# Designing a minibinder against urease subunit gamma

The target is urease subunit gamma from Blochmanniella floridana.

Target sequence: MKLLPREIDKLLLFTAALLAERRKKRGLKLNYPEAIALISFVVLEGARDGKNVAELMEIGRNVLSKDDVIPGVSEMISNVQIEATFLDGTKLVTIHDPII

Starting binder sequence: DEEEEKALEIIGALTLEIFKEMKADGASKEDLKKFKKKVIKLMSRYVDNDPFIEYIEEMMEEQIDKVIAQ

In silico complex, binder last:
Amino acid sequence: MKLLPREIDKLLLFTAALLAERRKKRGLKLNYPEAIALISFVVLEGARDGKNVAELMEIGRNVLSKDDVIPGVSEMISNVQIEATFLDGTKLVTIHDPII
Amino acid sequence: DEEEEKALEIIGALTLEIFKEMKADGASKEDLKKFKKKVIKLMSRYVDNDPFIEYIEEMMEEQIDKVIAQ
Repeated sequence: MKLLPREIDKLLLFTAALLAERRKKRGLKLNYPEAIALISFVVLEGARDGKNVAELMEIGRNVLSKDDVIPGVSEMISNVQIEATFLDGTKLVTIHDPII
Repeated sequence: DEEEEKALEIIGALTLEIFKEMKADGASKEDLKKFKKKVIKLMSRYVDNDPFIEYIEEMMEEQIDKVIAQ
């Protein structure tokens, strides 16, 4: 039985985000893919929790600070775009400059 | 297929690393099983492929046993 490409991407994202969350809590600095995964995961789960796009844009910018990531990672990430399912439909959420 | 096999390898490596880190932090076997259930629940929210999900859960059960035995 085949997985859809989007399903593969989400499985990889969620697993990476869970590891990234644990590493951040231990005080480790996150690399580029870990930072992307964690921000994306928080946004996706927030949408399923009933938060709207405006709330998620704010939440997404508060997931990680520069101190949470390896030097240079914040500058590598100008935005994170996540297609999320809300109660009223599927929408694109764009988090601009998510790591301040 | 090749993408699925690659995904399984990556997922398996990540889950094993998490279990090793949890064990090093003092997590019990019960704590590792709770995390496994969280992962399976998350995957089930976004993937409609019961045989694949069952395979992942069995793999994680084996990883837990391996990590606890060390």

All structures and outcomes here are computed rather than measured, so every effect on binding is a prediction.

## Binder position 46 and the middle of helix 1

Trial 1 changes Y to V at position 46, at the end of the binder's helix 2. Y46 lies against target K10, F14 and R48 and hydrogen bonds to target E45. Computed against the starting design, the change is flat for binding, and it is not kept. V46 gives up those contacts and touches target L11, while binder K38 gains a salt bridge to target E21. The gains may offset the loss of the ring.

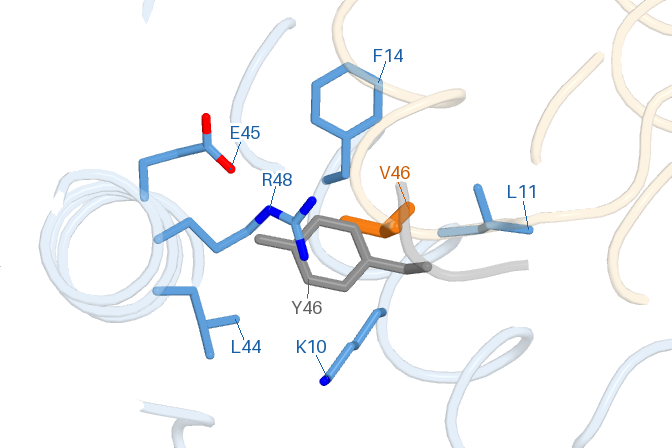
Y to V at position 46, with the old side chain in gray, the new one in orange and target K10, L11, F14, L44, E45 and R48 in blue. Dashes in these pictures mark polar contacts in a single prediction; the text follows the consensus of the predictions, so the two can differ.

Trial 2 changes E to Y at position 17, M to W at 22 and Y to M at 46. In helix 1, binder E17 touches target L19 and forms a salt bridge with R23, and binder M22 rests on target R22. Y46 sits as before. Together the changes seem inconsequential for predicted binding and are dropped. Y17 and W22 still meet target L19 and R22, but the salt bridge is gone, and M46 touches target K10 and L11. The larger rings apparently find no extra partners.

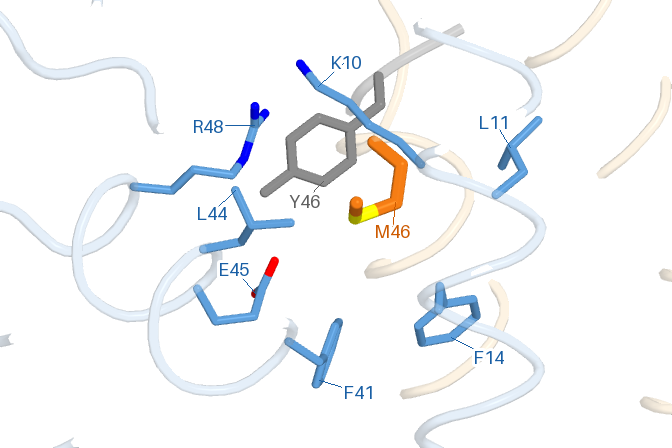
Y to M at position 46, near target K10, L11, F14, E45 and R48.

Trial 3 changes T to Q at position 15 in helix 1, where the binder's threonine only grazes the target's own T15. With this change, the binder is predicted to bind more strongly, and it becomes the best design so far. Q15 also makes only light contact with target T15, so the contacts do not explain the gain.

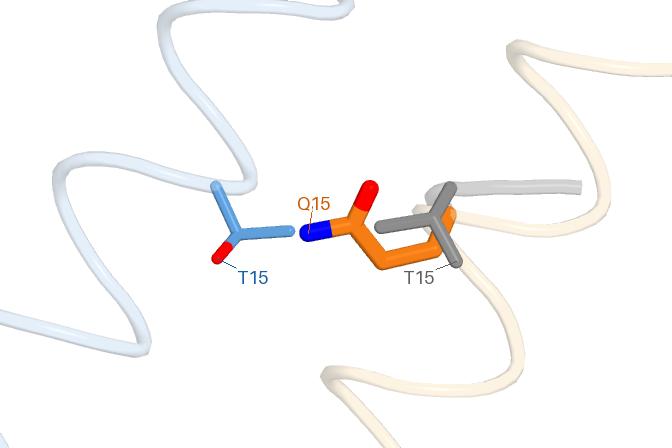
T to Q at binder position 15, beside target T15.

## The binder's N-terminus and the faces of helices 1 and 2

Trial 4 changes E to Y at position 2, where the binder has no lasting contact with the target. For this binder, the change is predicted to hinder binding, and E2 stays. Y2 finds no steady partner either. Farther along helix 1, binder A7, L14 and E17 lose contact with target L12, A16 and L19, respectively. Although other contacts appear, the helix may sit less well.

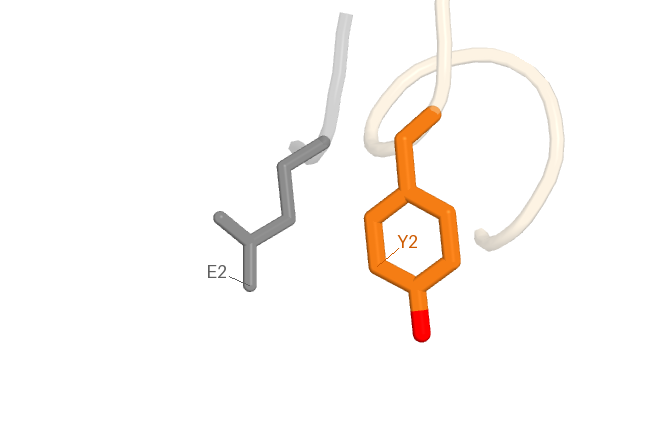
E to Y at position 2, with no target residue near enough to draw.

Trial 5 changes Y to W at position 46. In the best design so far, Y46 touches target K10 and R48 and hydrogen bonds to E45. The computed effect on binding is negative, and the change is set aside. W46 cannot be placed reliably in the modelled complex, which leaves the cause uncertain.

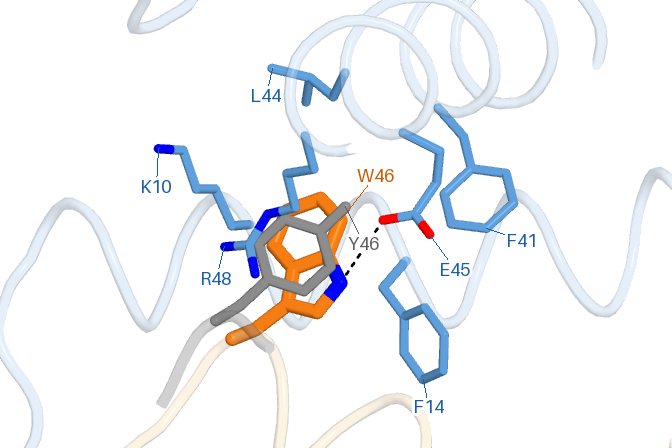
Y to W at position 46, with target K10, F14, F41, L44, E45 and R48.

Trial 6 changes L to K at position 14, E to A at 17 and R to K at 45. Binder L14 covers target T15 and A16, and binder E17 meets target L19 and R23. Binder R45 forms salt bridges with target E45 and D49 and lies along R48. Placed in the best design so far, the set appears to make little difference to predicted binding and is not kept.

K14 retains the leucine's contacts and adds target L19, probably through the hydrocarbon part of its side chain. A17 loses the bridge to target R23, and K45 the bridge to target D49. Either these bridges contribute little, or gains elsewhere mask their loss.

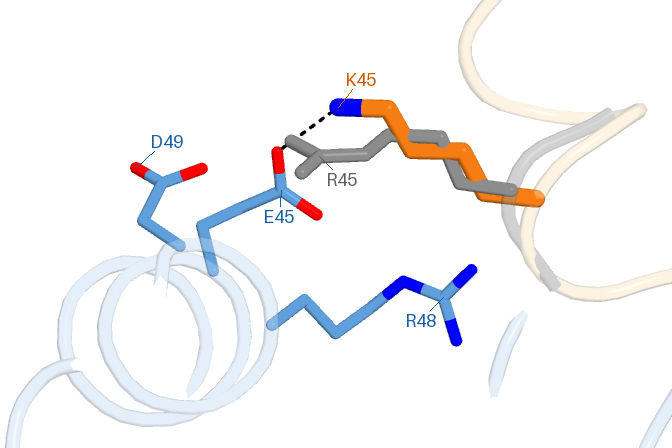
R to K at binder position 45, facing target E45, R48 and D49.

Trial 7 changes E to Y at position 2, M to Y at 43 and D to P at 50. Binder M43, in helix 2, sits against target L11 and F14, while E2 and D50 have no steady target partner. So changed, the binder is expected to bind more strongly, and all three changes are carried forward.

Y43 stays on target L11 and hydrogen bonds to target T15, a plausible fit for a ring with a polar tip. Nearby, binder Y46 gains contact with target F14 and a hydrogen bond to the backbone of target L44. Y2 and P50 remain unengaged, though proline could stiffen the start of helix 3. No single change can take the credit, and Y2 alone is unfavorable in trial 4.

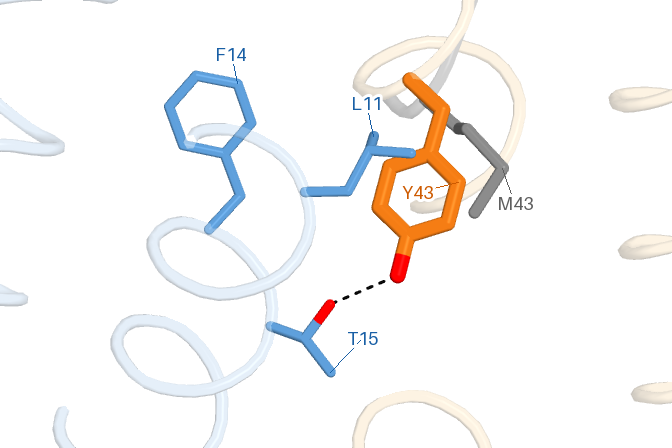
M to Y at position 43, with target L11, F14 and T15.

Trial 8 changes Y to W at position 46 in this new background. Y46 now touches target K10, F14, E45 and R48, and hydrogen bonds to E45 and the L44 backbone. For this binder, the change helps predicted binding and is kept.

W46 spreads over target K10, F14, L44 and R48 and still hydrogen bonds to E45, while binder P51 reaches target M1. Tryptophan offers a broad nonpolar face and an NH donor, which may suit this mixed patch. Since the same change is unfavorable in trial 5, its benefit seems to depend on the changes from trial 7, perhaps the neighboring Y43.

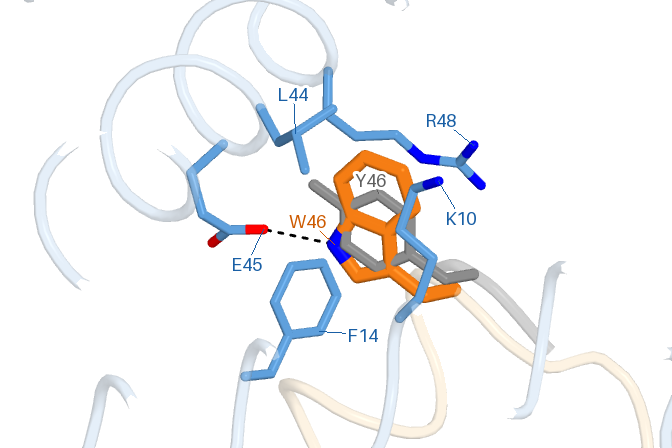
Y to W at position 46, among target K10, F14, L44, E45 and R48.

## Helix 1 along target L3 to L19

Trial 9 changes I to V at position 18, K to D at 34 and E to S at 57. Binder I18 rests on target L18 and L19, whereas the other two make no regular contact with the target. Compared with the best design so far, the computed result is negative for binding, and the set is dropped. V18 keeps target L19 but no longer reaches L18. Lost hydrophobic contact is a likely cause, though the other changes could contribute.

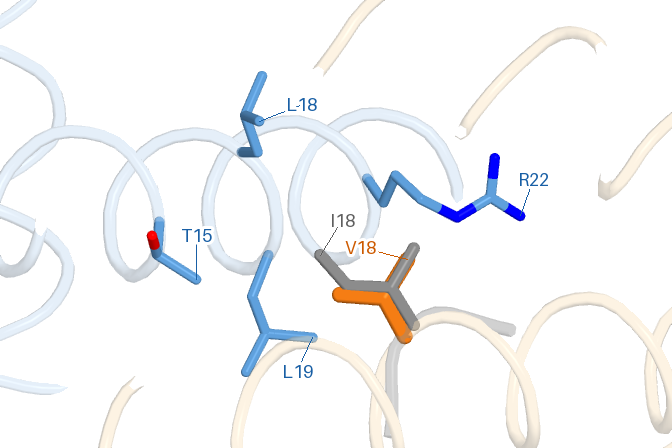
I to V at binder position 18, near target T15, L18, L19 and R22.

Trial 10 changes E to I at position 4. Binder E4 lies against target L3 and hydrogen bonds to its backbone. In the best design so far, the change looks strongly unfavorable to predicted binding and is discarded. I4 only brushes target M1, K2, L3 and I8, and its side chain cannot form hydrogen bonds. Binder Y2 picks up target I8 and D9, which suggests that this end of the helix rearranges once its polar anchor is gone.

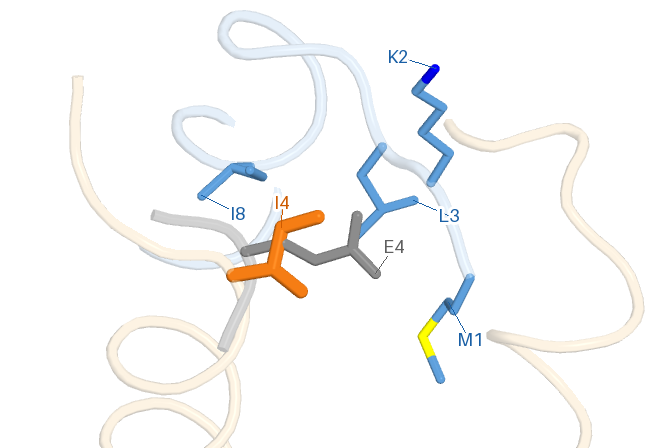
E to I at position 4, with target M1, K2, L3 and I8.

Trial 11 changes L to F at position 14, where leucine covers target T15 and A16. With phenylalanine there, the binder is predicted to bind less strongly, so L14 stays. F14 keeps both contacts and adds target L19, but binder E17 loses target L19 and binder F35 loses target L18. The rigid ring may displace its neighbors in a way that the flexible lysine of trial 6 does not.

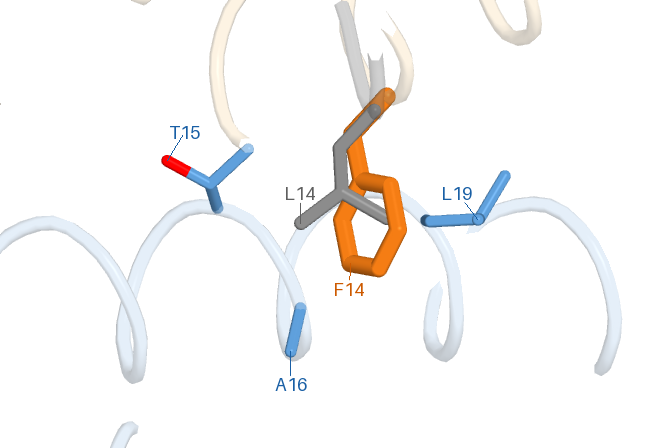
L to F at position 14, beside target T15, A16 and L19.

## Helix 2 and the following loop

Trial 12 changes D to E at position 31, K to D at 38 and V to T at 39. Binder D31 has no steady target partner, and binder K38 and V39 lightly touch target E21 and L18, respectively. For this binder, the set slightly helps predicted binding and is carried forward. T39 still only skims target L18, and neither E31 nor D38 engages the target. The contacts offer no clear reason for the small gain.

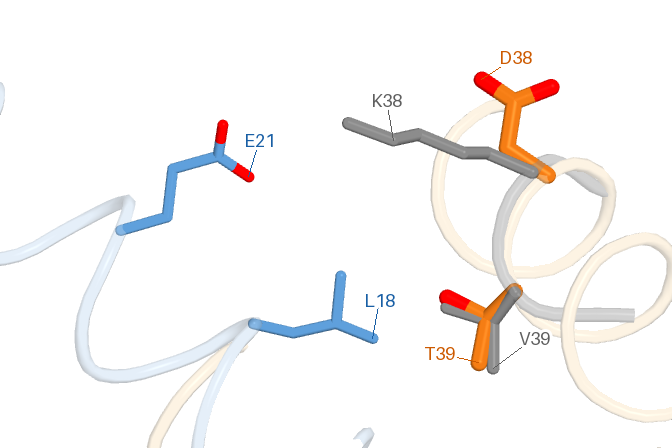
V to T at position 39 and K to D at position 38, with target L18 and E21.

Trial 13 changes V to Q at position 47, a loop residue that leans on target E7 and L11. Computed against the best design so far, the change is negative for binding, and V47 stays. Q47 keeps these partners and adds target L3, yet binder Q15, F35 and L42 lose target T15, L18 and F14, respectively. A longer, polar side chain between leucines may shift how the helices sit.

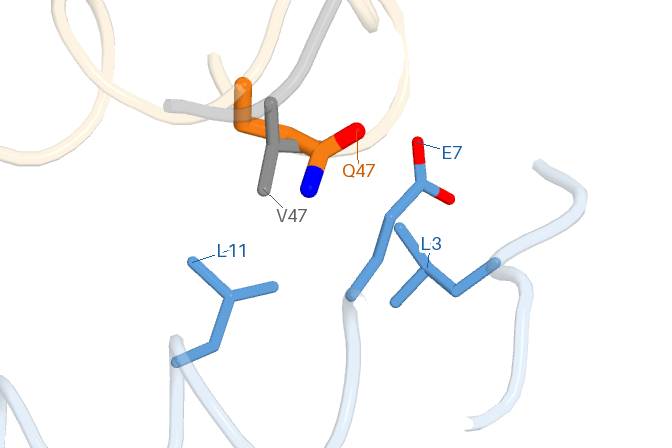
V to Q at position 47, near target L3, E7 and L11.

Trial 14 changes I to V at position 11, R to D at 45 and W to K at 46. Binder I11 touches target L11 and L12, and binder R45 pairs with target E45 and D49. Binder W46 covers target K10, F14, L44 and R48 and hydrogen bonds to E45. The combination appears highly unfavorable to modelled binding and is dropped.

V11 loses target L12, and D45 trades the bridges to the target's acids for one to R48. K46 retains target F14 but brings a positive charge close to target R48. Reduced packing and charge repulsion probably both matter, though their shares cannot be separated.

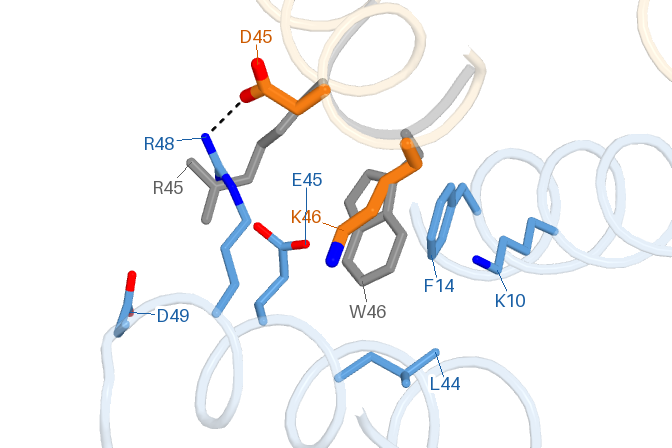
W to K at position 46 and R to D at position 45, with target K10, F14, L44, E45, R48 and D49.

## The patch around target L18

Trial 15 changes I to V at position 18, L to V at 42 and Y to L at 55. Binder I18 contacts target L18 and L19, binder L42 contacts target F14, L18 and F41, and binder Y55, in helix 3, contacts target M1. With these changes, the binder is predicted to bind far less strongly, and none is kept. Both valines fall short of target L18, and L55 hardly reaches target M1. Uncovering L18 from both helices may help explain why the drop exceeds that of trial 9.

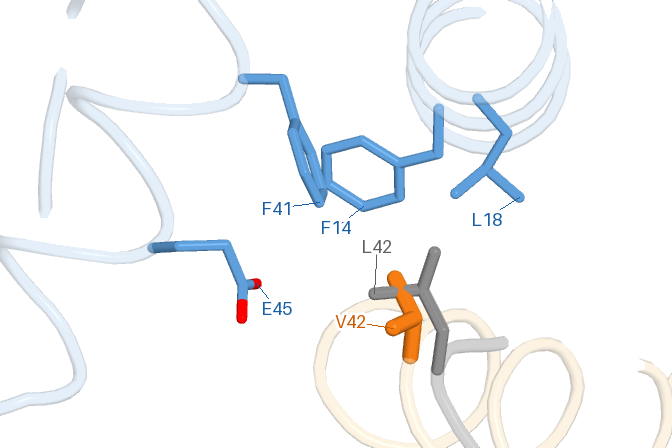
L to V at position 42, with target F14, L18, F41 and E45.

Trial 16 changes I to W at position 18, again replacing the isoleucine that spans target L18 and L19. For this binder, the change greatly hinders predicted binding, and I18 stays. W18 meets target L19 and R22 but leaves L18, and along helix 1 contacts with target M1 and A16 disappear. The ring is probably too bulky for this site. Valine also loses target L18, so fit seems to matter more than hydrophobicity alone.

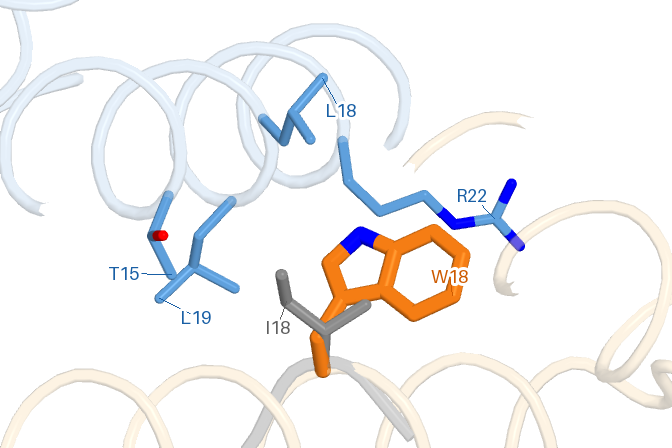
I to W at binder position 18, near target T15, L18, L19 and R22.

## The whole interface

The best design overall comes from trial 12. It is predicted to bind far better than the start, and its interface is modelled with confidence. Its new residues are Y2, Q15, E31, D38, T39, Y43, W46 and P50.

Final binder sequence: DYEEEKALEIIGALQLEIFKEMKADGASKEELKKFKKDTIKLYSRWVDNPPFIEYIEEMMEEQIDKVIAQ

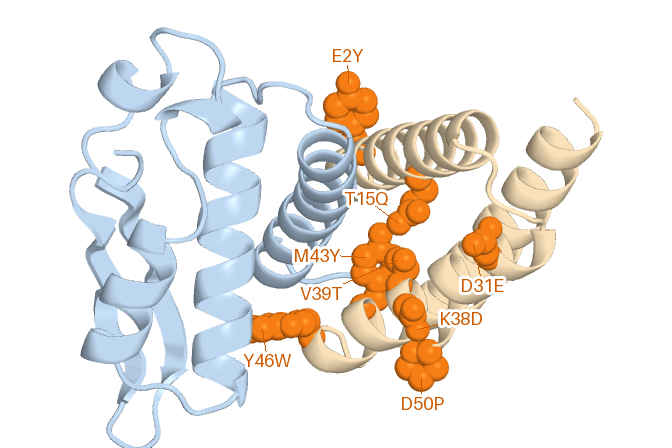
The final complex, with the target in pale blue, the binder in pale orange and the side chains that differ from the start as orange spheres.

The predictions favor a binder that covers the target's largely hydrophobic stripe from L11 to L19 with closely fitting aliphatic side chains: I11, L14, I18, L42 and V47. Beside these, they favor aromatics that also hydrogen bond, with binder Y43 reaching target T15 and binder W46 reaching target E45. Y43 is tested only in combination, and W46 helps only after that combination is in place. Glutamine is preferred to threonine at binder position 15, for no evident structural reason.

At the edges, the predictions favor binder E4 as a hydrogen bond acceptor for the backbone of target L3. Binder E17, E21 and D25 face the target's R22, R23 and R26, and binder R45 faces target E45 and D49, although some of these salt bridges appear dispensable. The changes to avoid, as predicted, are large rings at binder positions 14 and 18, glutamine at 47 and isoleucine at 4, along with combinations that shorten the side chains covering target L12 and L18 or put lysine next to target R48.